The target belonged to the AraC-type DNA-binding domain-containing proteins from Ruminococcus.

Target sequence: MRMDELGYHHRHGLDFNIERPQGAGDWLLLLIKTPAIFQIEGEEIHATAGSYILYTSEYPQFYRTDPKHGEYIDDWMHFGPDEQEQALIKHYEIPLNKPVCLGDITGLSMLMRTMCHEFYSAHTHRVDTVNAYFHILLNKLHEQLESLAPVSVFSESNYGERLMWIRECIFRRQGYTWNIDDMAADLSLSRSRFQHLYSETFGTSVTQDIITSRIQFATELLKNPEIPIEKVAEMCGYASASYFIRQFKEQTGSTPSQFRKKI

Starting minibinder sequence: MREYNEQARELLEQAIELLRELGFSDDEIWEIIEELQNYRGKTFDYLRDYIIRKVGSEDTPELNELFFLLFNFSFSIHGRH

Predicted complex (target, then binder):
């Protein structure tokens, strides 16, 4: 394949809007990290965070920030696949020119980051190494499409960066239901080893960070007096309003109702 | 200097610091930033070759970090996607 350009974790505000009625002239892979709005064949499609789209070179491209979320974040890659690679994409039956929800794209996104580091390097074999990573990316994308389960890609030297990425996701994906065993599995670690490394790296437990993220989200929701306390609990990922109220008080010193009165 | 978003500003500040540590003058740093702001065609290939030649080495951790910072800064302000 020919790599033209790529980027990792690029942020944009409300004004982000791409309009390419004749395509980009090369293929484009997007890993969508925030909700985004697409126009495809005259229809408006709302893609969730954790989606991908693989555009062919001449397919019309229309995508923008979802104004309800206020920012657009993706990983992206402009490239030219060779005939063998195009045949492989077809053989894998990888969906083209439409957004598809994958769910947890952390593994694919880390692979994109690794490709970005290699492509912009001065390494002697950077071109061939990027091509090898591209074939791994296709295999991992196909595996995730087939199973609808997260893929695992990791570097032996990168636990610190991978843990920082997980922590960013915890505070960014408020209201998401986190599973510690799944986080550990993504790093090919036992639950116990993952929790230990996380605590050593950040000085706090992953469990406490999840709680902190949920309570931060709750305090923002409490600013709207029209949202009942029971609904706030549900939106923050609690199955029980009673449990939410106790944990909120433990974390903030006040019940949700008392906290709301002080705003 | 034009106002950048927070991500672009952080990338640029780190790149400038690393360029100074690698021995670039303020005039040379300004020229590099100007090229990235006015990005046209093969700017990355030109800057990579220029910087390697100026530093007199290649494939060092510091040089590879610099290239990553500069190119991500450029893409953050041009927003091709």
């Amino acid at each position: 394949m020919r790599m033209d350009e790529l980027g990792y974790h690029h942020r944009h505000g409300l004004d982000f809007n791409i309009e390419r009625p004749q395509g980009a002239g090369d293929w484009l892979l997007l890993l969508i990290k925030t909700p985004a709005i697409f126009q495809i064949e005259g229809e408006e499609i709302h893609a969730t965070a954790g989606s991908y789209i693989l555009y062919t070179s001449e397919y019309p491209q229309f995508y923008r920030t979802d104004p309800k979320h206020g920012e657009y974040i993706d990983d992206w890659m402009h490239f030219g696949p060779d005939e063998q690679e195009q045949a492989l994409i077809k053989h894998y039956e990888i969906p083209l020119n439409k957004p598809v929800c994958l769910g947890d794209i952390t593994g694919l996104s880390m692979l994109m980051r690794t490709m970005c580091h290699e492509f912009y390097s001065a390494h002697t074999h950077r071109v061939d190494t990027v091509n090898a990573y591209f074939h791994i990316l296709l295999n991992k994308l196909h595996e995730q499409l087939e199973s609808l389960a997260p893929v695992s890609v990791f570097s032996e030297s990168n636990y610190g960066e991978r843990l920082m990425w997980i922590r960013e996701c915890i505070f960014r994906r408020q209201g998401y239901t986190w599973n510690i065993d799944d986080m550990a599995a993504d790093l090919s670690l036992s639950r116990s080893r993952f929790q230990h490394l996380y605590s050593e790296t950040f000085g706090t437990s992953v469990t406490q960070d999840i709680i902190t993220s949920r309570i931060q989200f709750a305090t923002e929701l409490l600013k709207n007096p029209e949202i009942p306390i029971e609904k706030v609990a549900e939106m923050c990922g609690y199955a029980s309003a009673s449990y939410f109220i106790r944990q909120f008080k433990e974390q903030t010193g006040s019940t949700p109702s008392q906290f709301r009165k002080k705003i | 200097m034009r106002e950048y978003n927070e991500q672009a500003r952080e990338l640029l500040e780190q790149a400038i610091e690393l360029l100074r540590e690698l021995g670039f003058s303020d005039d040379e740093i300004w020229e590099i930033i100007e090229e990235l702001q006015n990005y046209r065609g093969k700017t990355f290939d030109y800057l990579r070759d220029y910087i390697i030649r100026k530093v007199g080495s290649e494939d060092t951790p510091e040089l590879n970090e610099l290239f990553f910072l500069l190119f991500n800064f450029s893409f953050s302000i041009h927003g091709r996607h």

Every structure here was modelled and every binding outcome predicted from those models, with nothing measured.

## Design 1: Phe75

Introduced into the binder's fourth helix, Phe75 to Gln was a large improvement for predicted binding. The phenylalanine had rested against the target's Glu5, His10, Trp76 and Tyr120, and glutamine kept only Trp76. Elsewhere, binder Asn5 and Arg48 gained hydrogen bonds to the target backbone at Arg11 and Tyr120, respectively. Perhaps a slimmer, more flexible side chain let the binder settle more comfortably. This became the parent sequence, the basis for further replacements.

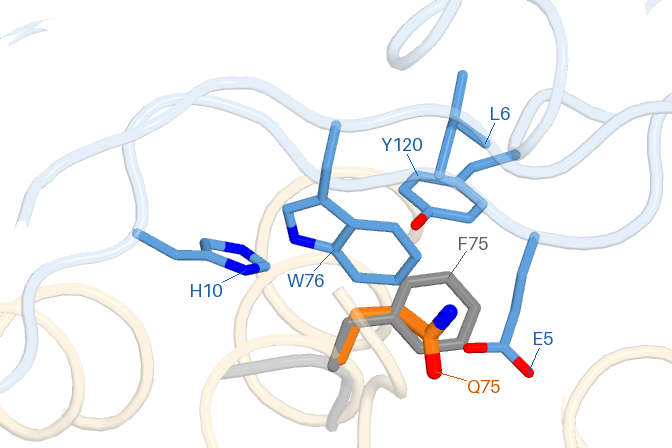
Phe75 to Gln, with the old binder laid onto the new pose, the old side chain gray, the new one orange, and target Glu5, His10, Trp76 and Tyr120 blue. The close-ups each come from a single predicted structure, whose polar contacts are dashed; the discussion ignores those that don't recur across predictions.

## Design 2: Glu17 and Arg80

Against the target, Glu17 to Asp in the first helix and Arg80 to Gln in the tail made for a far worse predicted binder. Glu17 had formed a salt bridge with target Arg173, and Arg80 had done likewise with target Glu5 and Asp26. The variant could not be placed reliably, so I couldn't inspect its contacts or divide the blame. The parent sequence stayed.

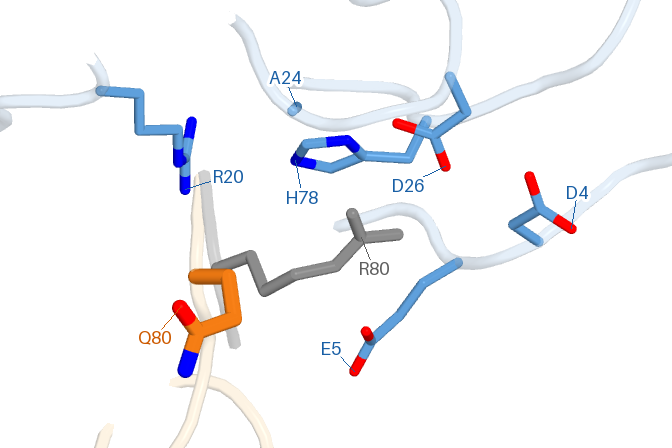
Arg80 to Gln, with target Glu5, Arg20, Asp26 and His78.

## Design 3: Asp59

I called Asp59 to Thr roughly neutral for predicted binding. In this binder loop, aspartate had only grazed target His123, and threonine just brushed target Ala122. There was apparently little to lose or gain, and the replacement wasn't kept.

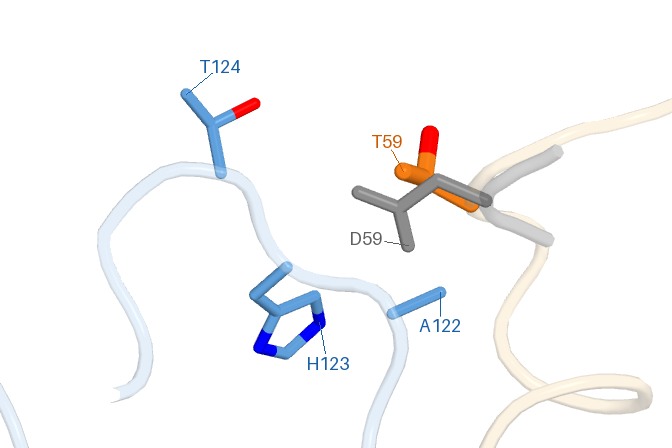
Asp59 to Thr, with target Ala122, His123 and Thr124.

## Design 4: Arg80

For Arg80 to Gln alone, the computed verdict was strongly destabilizing for binding. The binder's backbone still hydrogen-bonded to target Arg20, but the salt bridges to target Glu5 and Asp26 disappeared, along with packing against Glu5 and His78. A neutral amide probably couldn't stand in for a long, positive side chain beside those acids. So this replacement was damaging even without the change at position 17, and it was dropped.

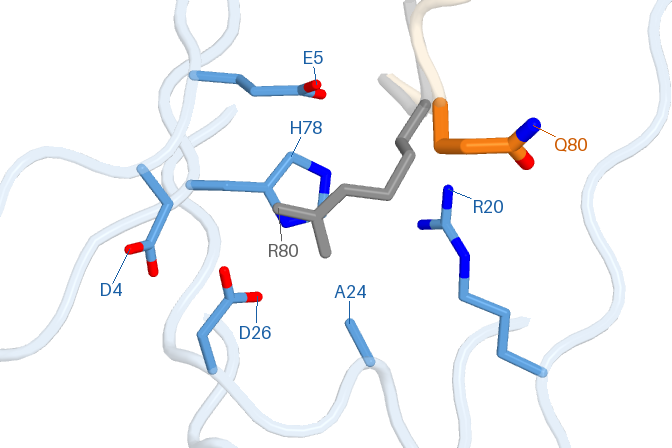
Arg80 to Gln, shown with target Glu5, Arg20, Ala24, Asp26 and His78.

## Design 5: Asn72

In the binder's fourth helix, Asn72 to Thr sharply reduced predicted binding. Asparagine had hydrogen-bonded to the backbone of target Tyr8, and had both bonded to and leaned on target His10. Threonine merely skimmed His10. Its short, branched side chain likely lacked the amide's reach and geometry. The parent sequence kept Asn72.

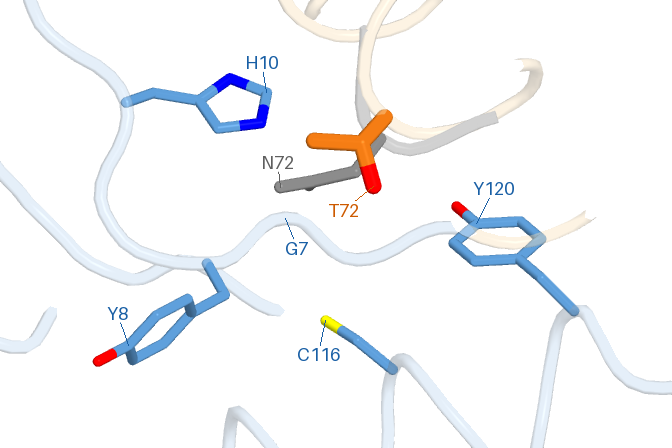
Asn72 to Thr, with target Gly7, Tyr8 and His10.

## Design 6: Phe67 and Phe71

Introduced together into the same helix, Phe67 to Asn and Phe71 to Ile were a major setback for predicted binding. The rings had lain against target Ser121 and Tyr120, respectively, and without them no trustworthy arrangement of the complex emerged. Losing broad aromatic surfaces was a plausible cause, though either replacement could have dominated. Neither was kept.

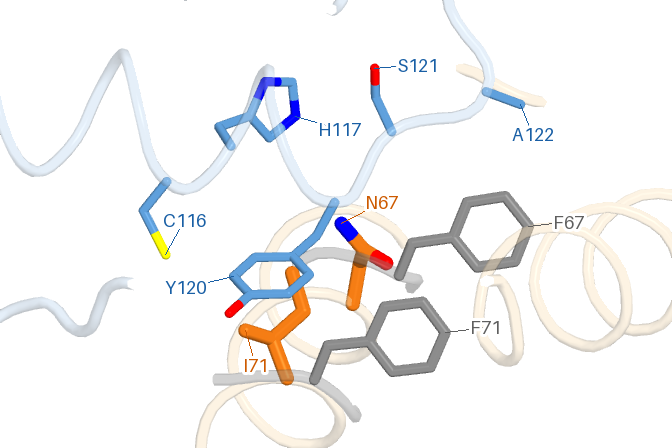
Phe67 to Asn and Phe71 to Ile, with target Tyr120, Ser121 and Ala122.

## Design 7: Glu65 and Gln75

Against the target, Glu65 to Val and Gln75 to Met, both in the fourth helix, left predicted binding essentially unchanged. Valine gave up a faint contact with target His117. Methionine still met target Trp76 and added Glu5. Binder Phe67 and Phe68 gained packing while Asn72 lost some of its hydrogen bonding, so the effects may have cancelled. That hinted that shape mattered more than polarity at position 75. The parent sequence stood.

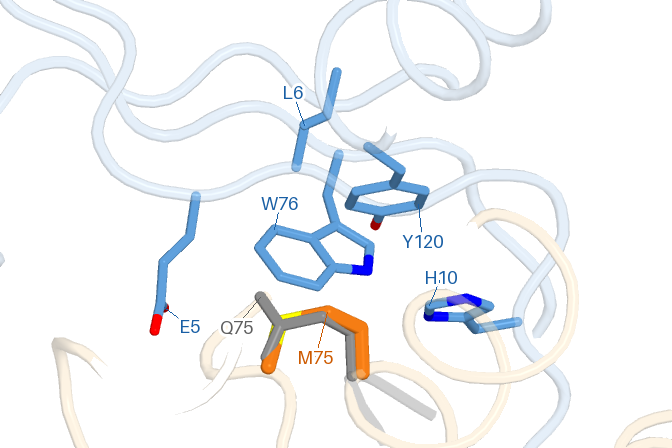
Gln75 to Met, with target Glu5, His10, Trp76 and Tyr120.

## Design 8: Gly79 and His81

I called Gly79 to Pro with His81 to Gly a heavy loser for predicted binding. At the binder's tip, histidine had nestled among target His10, His12, Phe16 and Trp76, hydrogen-bonding to His12, Asp74 and Trp76. Glycine made only glancing contacts there. Proline did press against target His12, whereas Gly79 had hardly engaged anything. I suspected the emptied pocket, but proline could also have constrained the tail. Both were discarded.

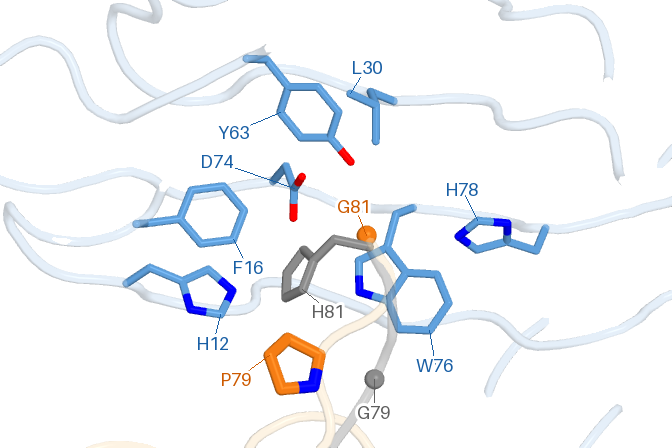
His81 to Gly and Gly79 to Pro, with target His12, Phe16, Asp74 and Trp76.

## Design 9: Phe68

In this binder, Phe68 to Ser greatly reduced predicted binding. From the fourth helix, the ring had covered Cys116 and His117 on a target helix. With serine, the binder's placement became uncertain. A small hydroxyl side chain presumably couldn't replace that much nonpolar surface, and Phe68 stayed.

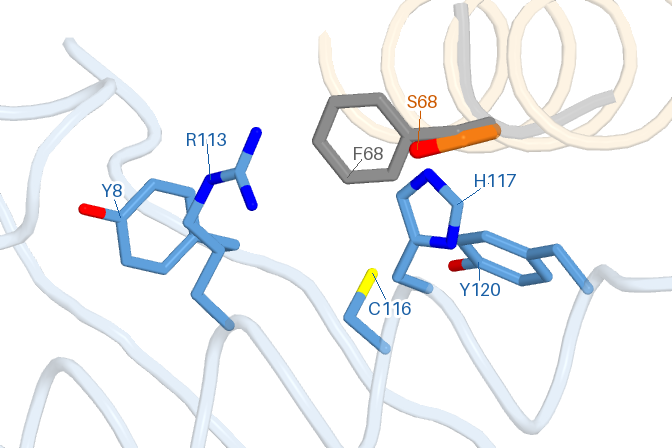
Phe68 to Ser, with the variant laid onto the earlier design's pose and target Tyr8, Cys116, His117 and Tyr120 shown.

## Design 10: Asn64

Introduced into the fourth helix, Asn64 to Asp was an improvement for predicted binding. Asparagine had touched target Ser121 and hydrogen-bonded to His123 and the Ala122 backbone. Aspartate engaged only His123, keeping the hydrogen bond and adding packing. A carboxylate may have been the better partner for that histidine, particularly if the ring carried some positive charge. This design became the parent sequence, carrying Asp64 and Gln75.

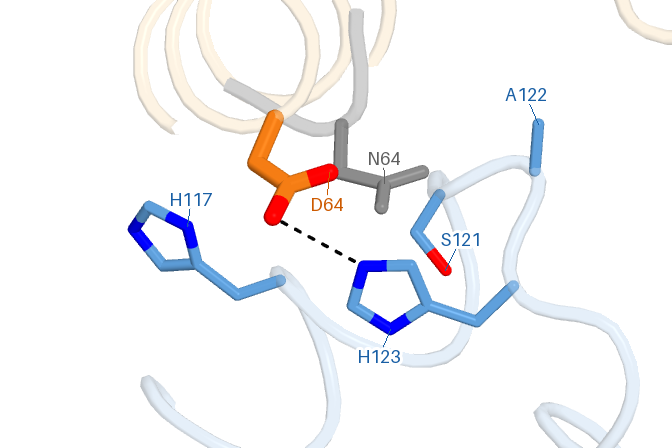
Asn64 to Asp, with target Ser121, Ala122 and His123.

## Design 11: Arg48

Against the target, Arg48 to Asn in the third helix made for a much poorer predicted binder. Despite sitting near the positive target Arg126, arginine had hydrogen-bonded to the target backbone at Phe119, Tyr120 and Ser121 and rested on Ala122. The variant gave no dependable model of the complex. Backbone carbonyls at the end of a helix often welcome arginine, and asparagine was probably too short to reach them. It wasn't carried forward.

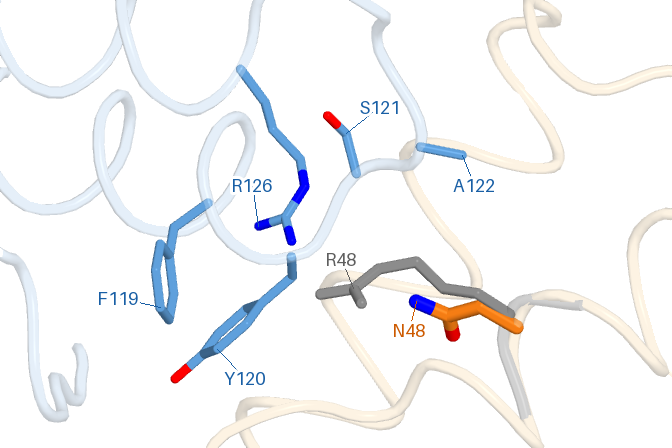
Arg48 to Asn, with the variant laid onto the earlier design's pose and target Phe119, Tyr120, Ser121 and Arg126 shown.

## Design 12: Glu17 and Ser76

I called Glu17 to Arg with Ser76 to Leu a winner for predicted binding. Position 17 lost its salt bridge to target Arg173 and made no lasting contact, so that bridge looked dispensable. In the fourth helix, leucine sat against target His10 as serine had, perhaps covering the ring better. Binder Asp45 also gained a salt bridge to target Arg126, while binder Ile52 and Phe68 picked up packing against target Ala122 and Tyr120, respectively. I couldn't credit either replacement alone, and both entered the parent sequence.

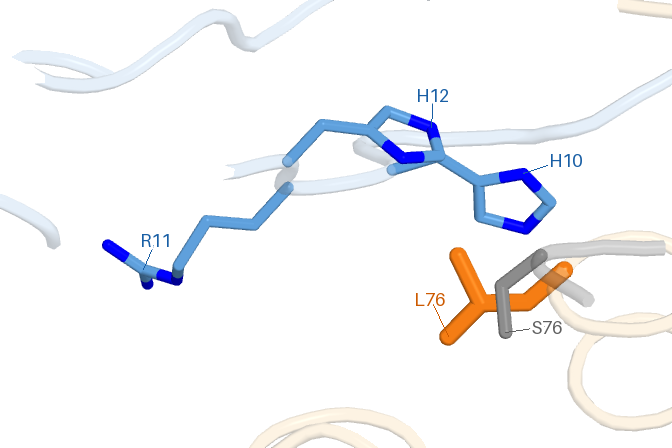
Ser76 to Leu, with target His10, Arg11 and His12.

## Design 13: Glu21 and Arg80

For Glu21 to Tyr with Arg80 to Pro, the computed verdict was destabilizing for binding. Position 21, in the first helix, had no consistent contact either way. Proline packed against target Glu5, Trp76 and His78 and kept the backbone bond to Arg20, but lost the salt bridges to Glu5 and Asp26 and a hydrogen bond to the Ala24 backbone. That again suggested a role for positive charge, though the tyrosine couldn't be ruled out. Neither replacement was retained.

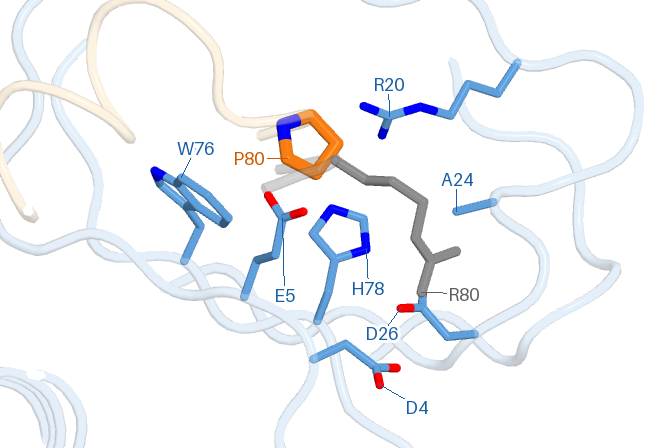
Arg80 to Pro, with target Glu5, Arg20, Asp26, Trp76 and His78.

## Design 14: Glu65 and Leu76

In the binder's fourth helix, Glu65 to Asn with Leu76 to Gln reduced predicted binding. Position 65 still only brushed target His117. Glutamine stayed against target His10 and even added a hydrogen bond to the Arg11 backbone, so the local contacts didn't explain the decline. The cost may have lain elsewhere: binder Gln7 lost its own bond to that backbone, and binder Asp45 and Ile52 lost their hold on target Arg126 and Ala122. The parent sequence was unchanged.

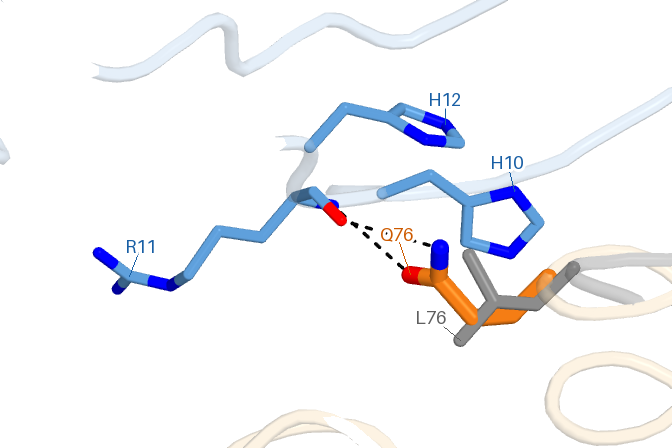
Leu76 to Gln, with target His10, Arg11 and His12.

## Design 15: Asn72 and Gly79

Introduced together, Asn72 to Gln and Gly79 to Asp were a severe setback for predicted binding. Glutamine preserved the side-chain hydrogen bonds to target Tyr8 and His10, but the packing against His10 and the binder's backbone bond to it vanished. In the tail, aspartate lost glycine's light touch on target Glu5 and Trp76. Binder Phe67 and Phe68 also came off target Tyr120. The longer amide may have nudged the helix away, or the aspartate may have disturbed the tail. Both were left behind.

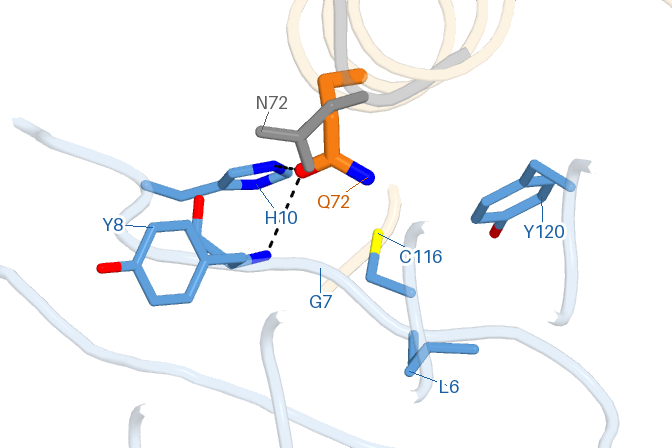
Asn72 to Gln, with target Tyr8, His10 and Tyr120.

## Design 16: Gly79 and His81

Against the target, Gly79 to Asp with His81 to Gly made for a far weaker predicted binder. In this parent sequence, histidine had fitted among target Phe16, Tyr72, Asp74 and Trp76 and hydrogen-bonded to Asp74. Glycine retained only a backbone bond to target Tyr63, while aspartate lay against Phe16. The missing ring again seemed a likely cause, although it was never removed without a change at position 79. The parent sequence stayed.

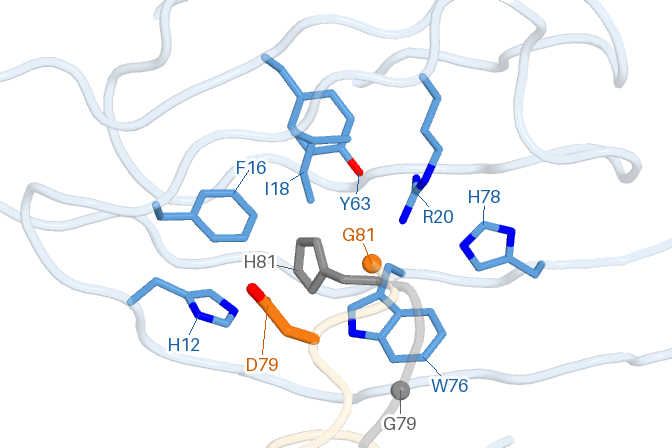
His81 to Gly and Gly79 to Asp, with target Phe16, Tyr63, Trp76 and His78.

## Design 17: Arg48

I called Arg48 to Leu a loser for predicted binding, by a wide margin. Leucine scarcely reached target Tyr120 and Ser121, and its side chain couldn't form arginine's hydrogen bonds to their backbone. Binder Asp45 lost its salt bridge, and new ones from binder Glu10 and Glu65 to target Arg11 and Arg113 evidently didn't compensate. With both asparagine and leucine faring badly, this site seemed to need length and hydrogen-bond donors together. Arg48 remained.

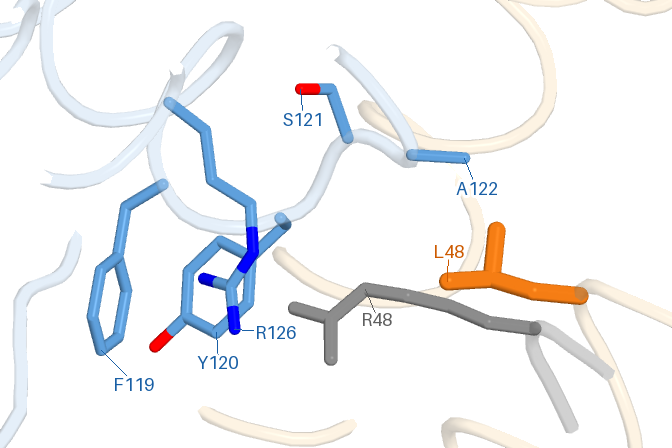
Arg48 to Leu, with target Phe119, Tyr120, Ser121 and Arg126.

## What the predictions favored

The best overall was design 12, which carried Glu17 to Arg, Asn64 to Asp, Phe75 to Gln and Ser76 to Leu. It was predicted to bind far better than the starting sequence, with a confidently modelled interface.

Final sequence: MREYNEQARELLEQAIRLLRELGFSDDEIWEIIEELQNYRGKTFDYLRDYIIRKVGSEDTPELDELFFLLFNFSQLIHGRH

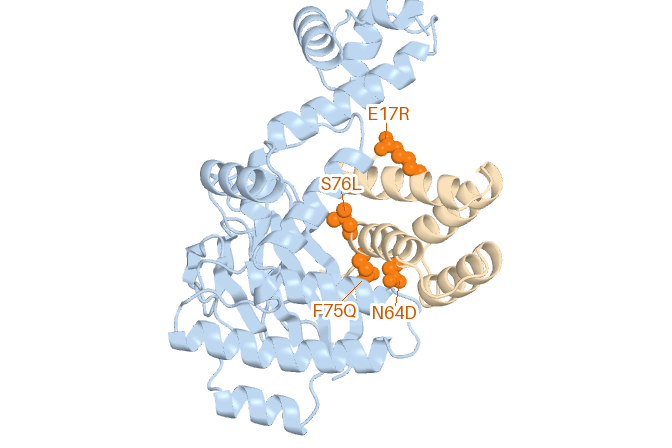
The whole final complex, with the target pale blue, the binder pale orange and the side chains that differ from the start as orange spheres.

Along the target's stretch from Cys116 to Arg126, the predictions favored aromatic packing flanked by polar contacts. Binder Phe67, Phe68 and Phe71 gathered around target Tyr120, with the clearest evidence for Phe68. Binder Arg48 reached the target backbone, and Asp64 paired with target His123.

At the target's strands, they favored asparagine at binder position 72 and a flexible side chain at 75, either glutamine or apparently methionine. Leucine at 76 looked suitable, though it was never tested alone. In the tail, they favored a positive Arg80 beside target Glu5 and Asp26, and Gly79 together with His81, whose ring occupied the aromatic pocket by target Asp74.

The predictions argued against shortening Arg48, stripping the rings at binder positions 67, 68, 71 and 81, reshaping Asn72, neutralizing Arg80, or keeping phenylalanine at 75, where touching more of the target had not meant better predicted binding.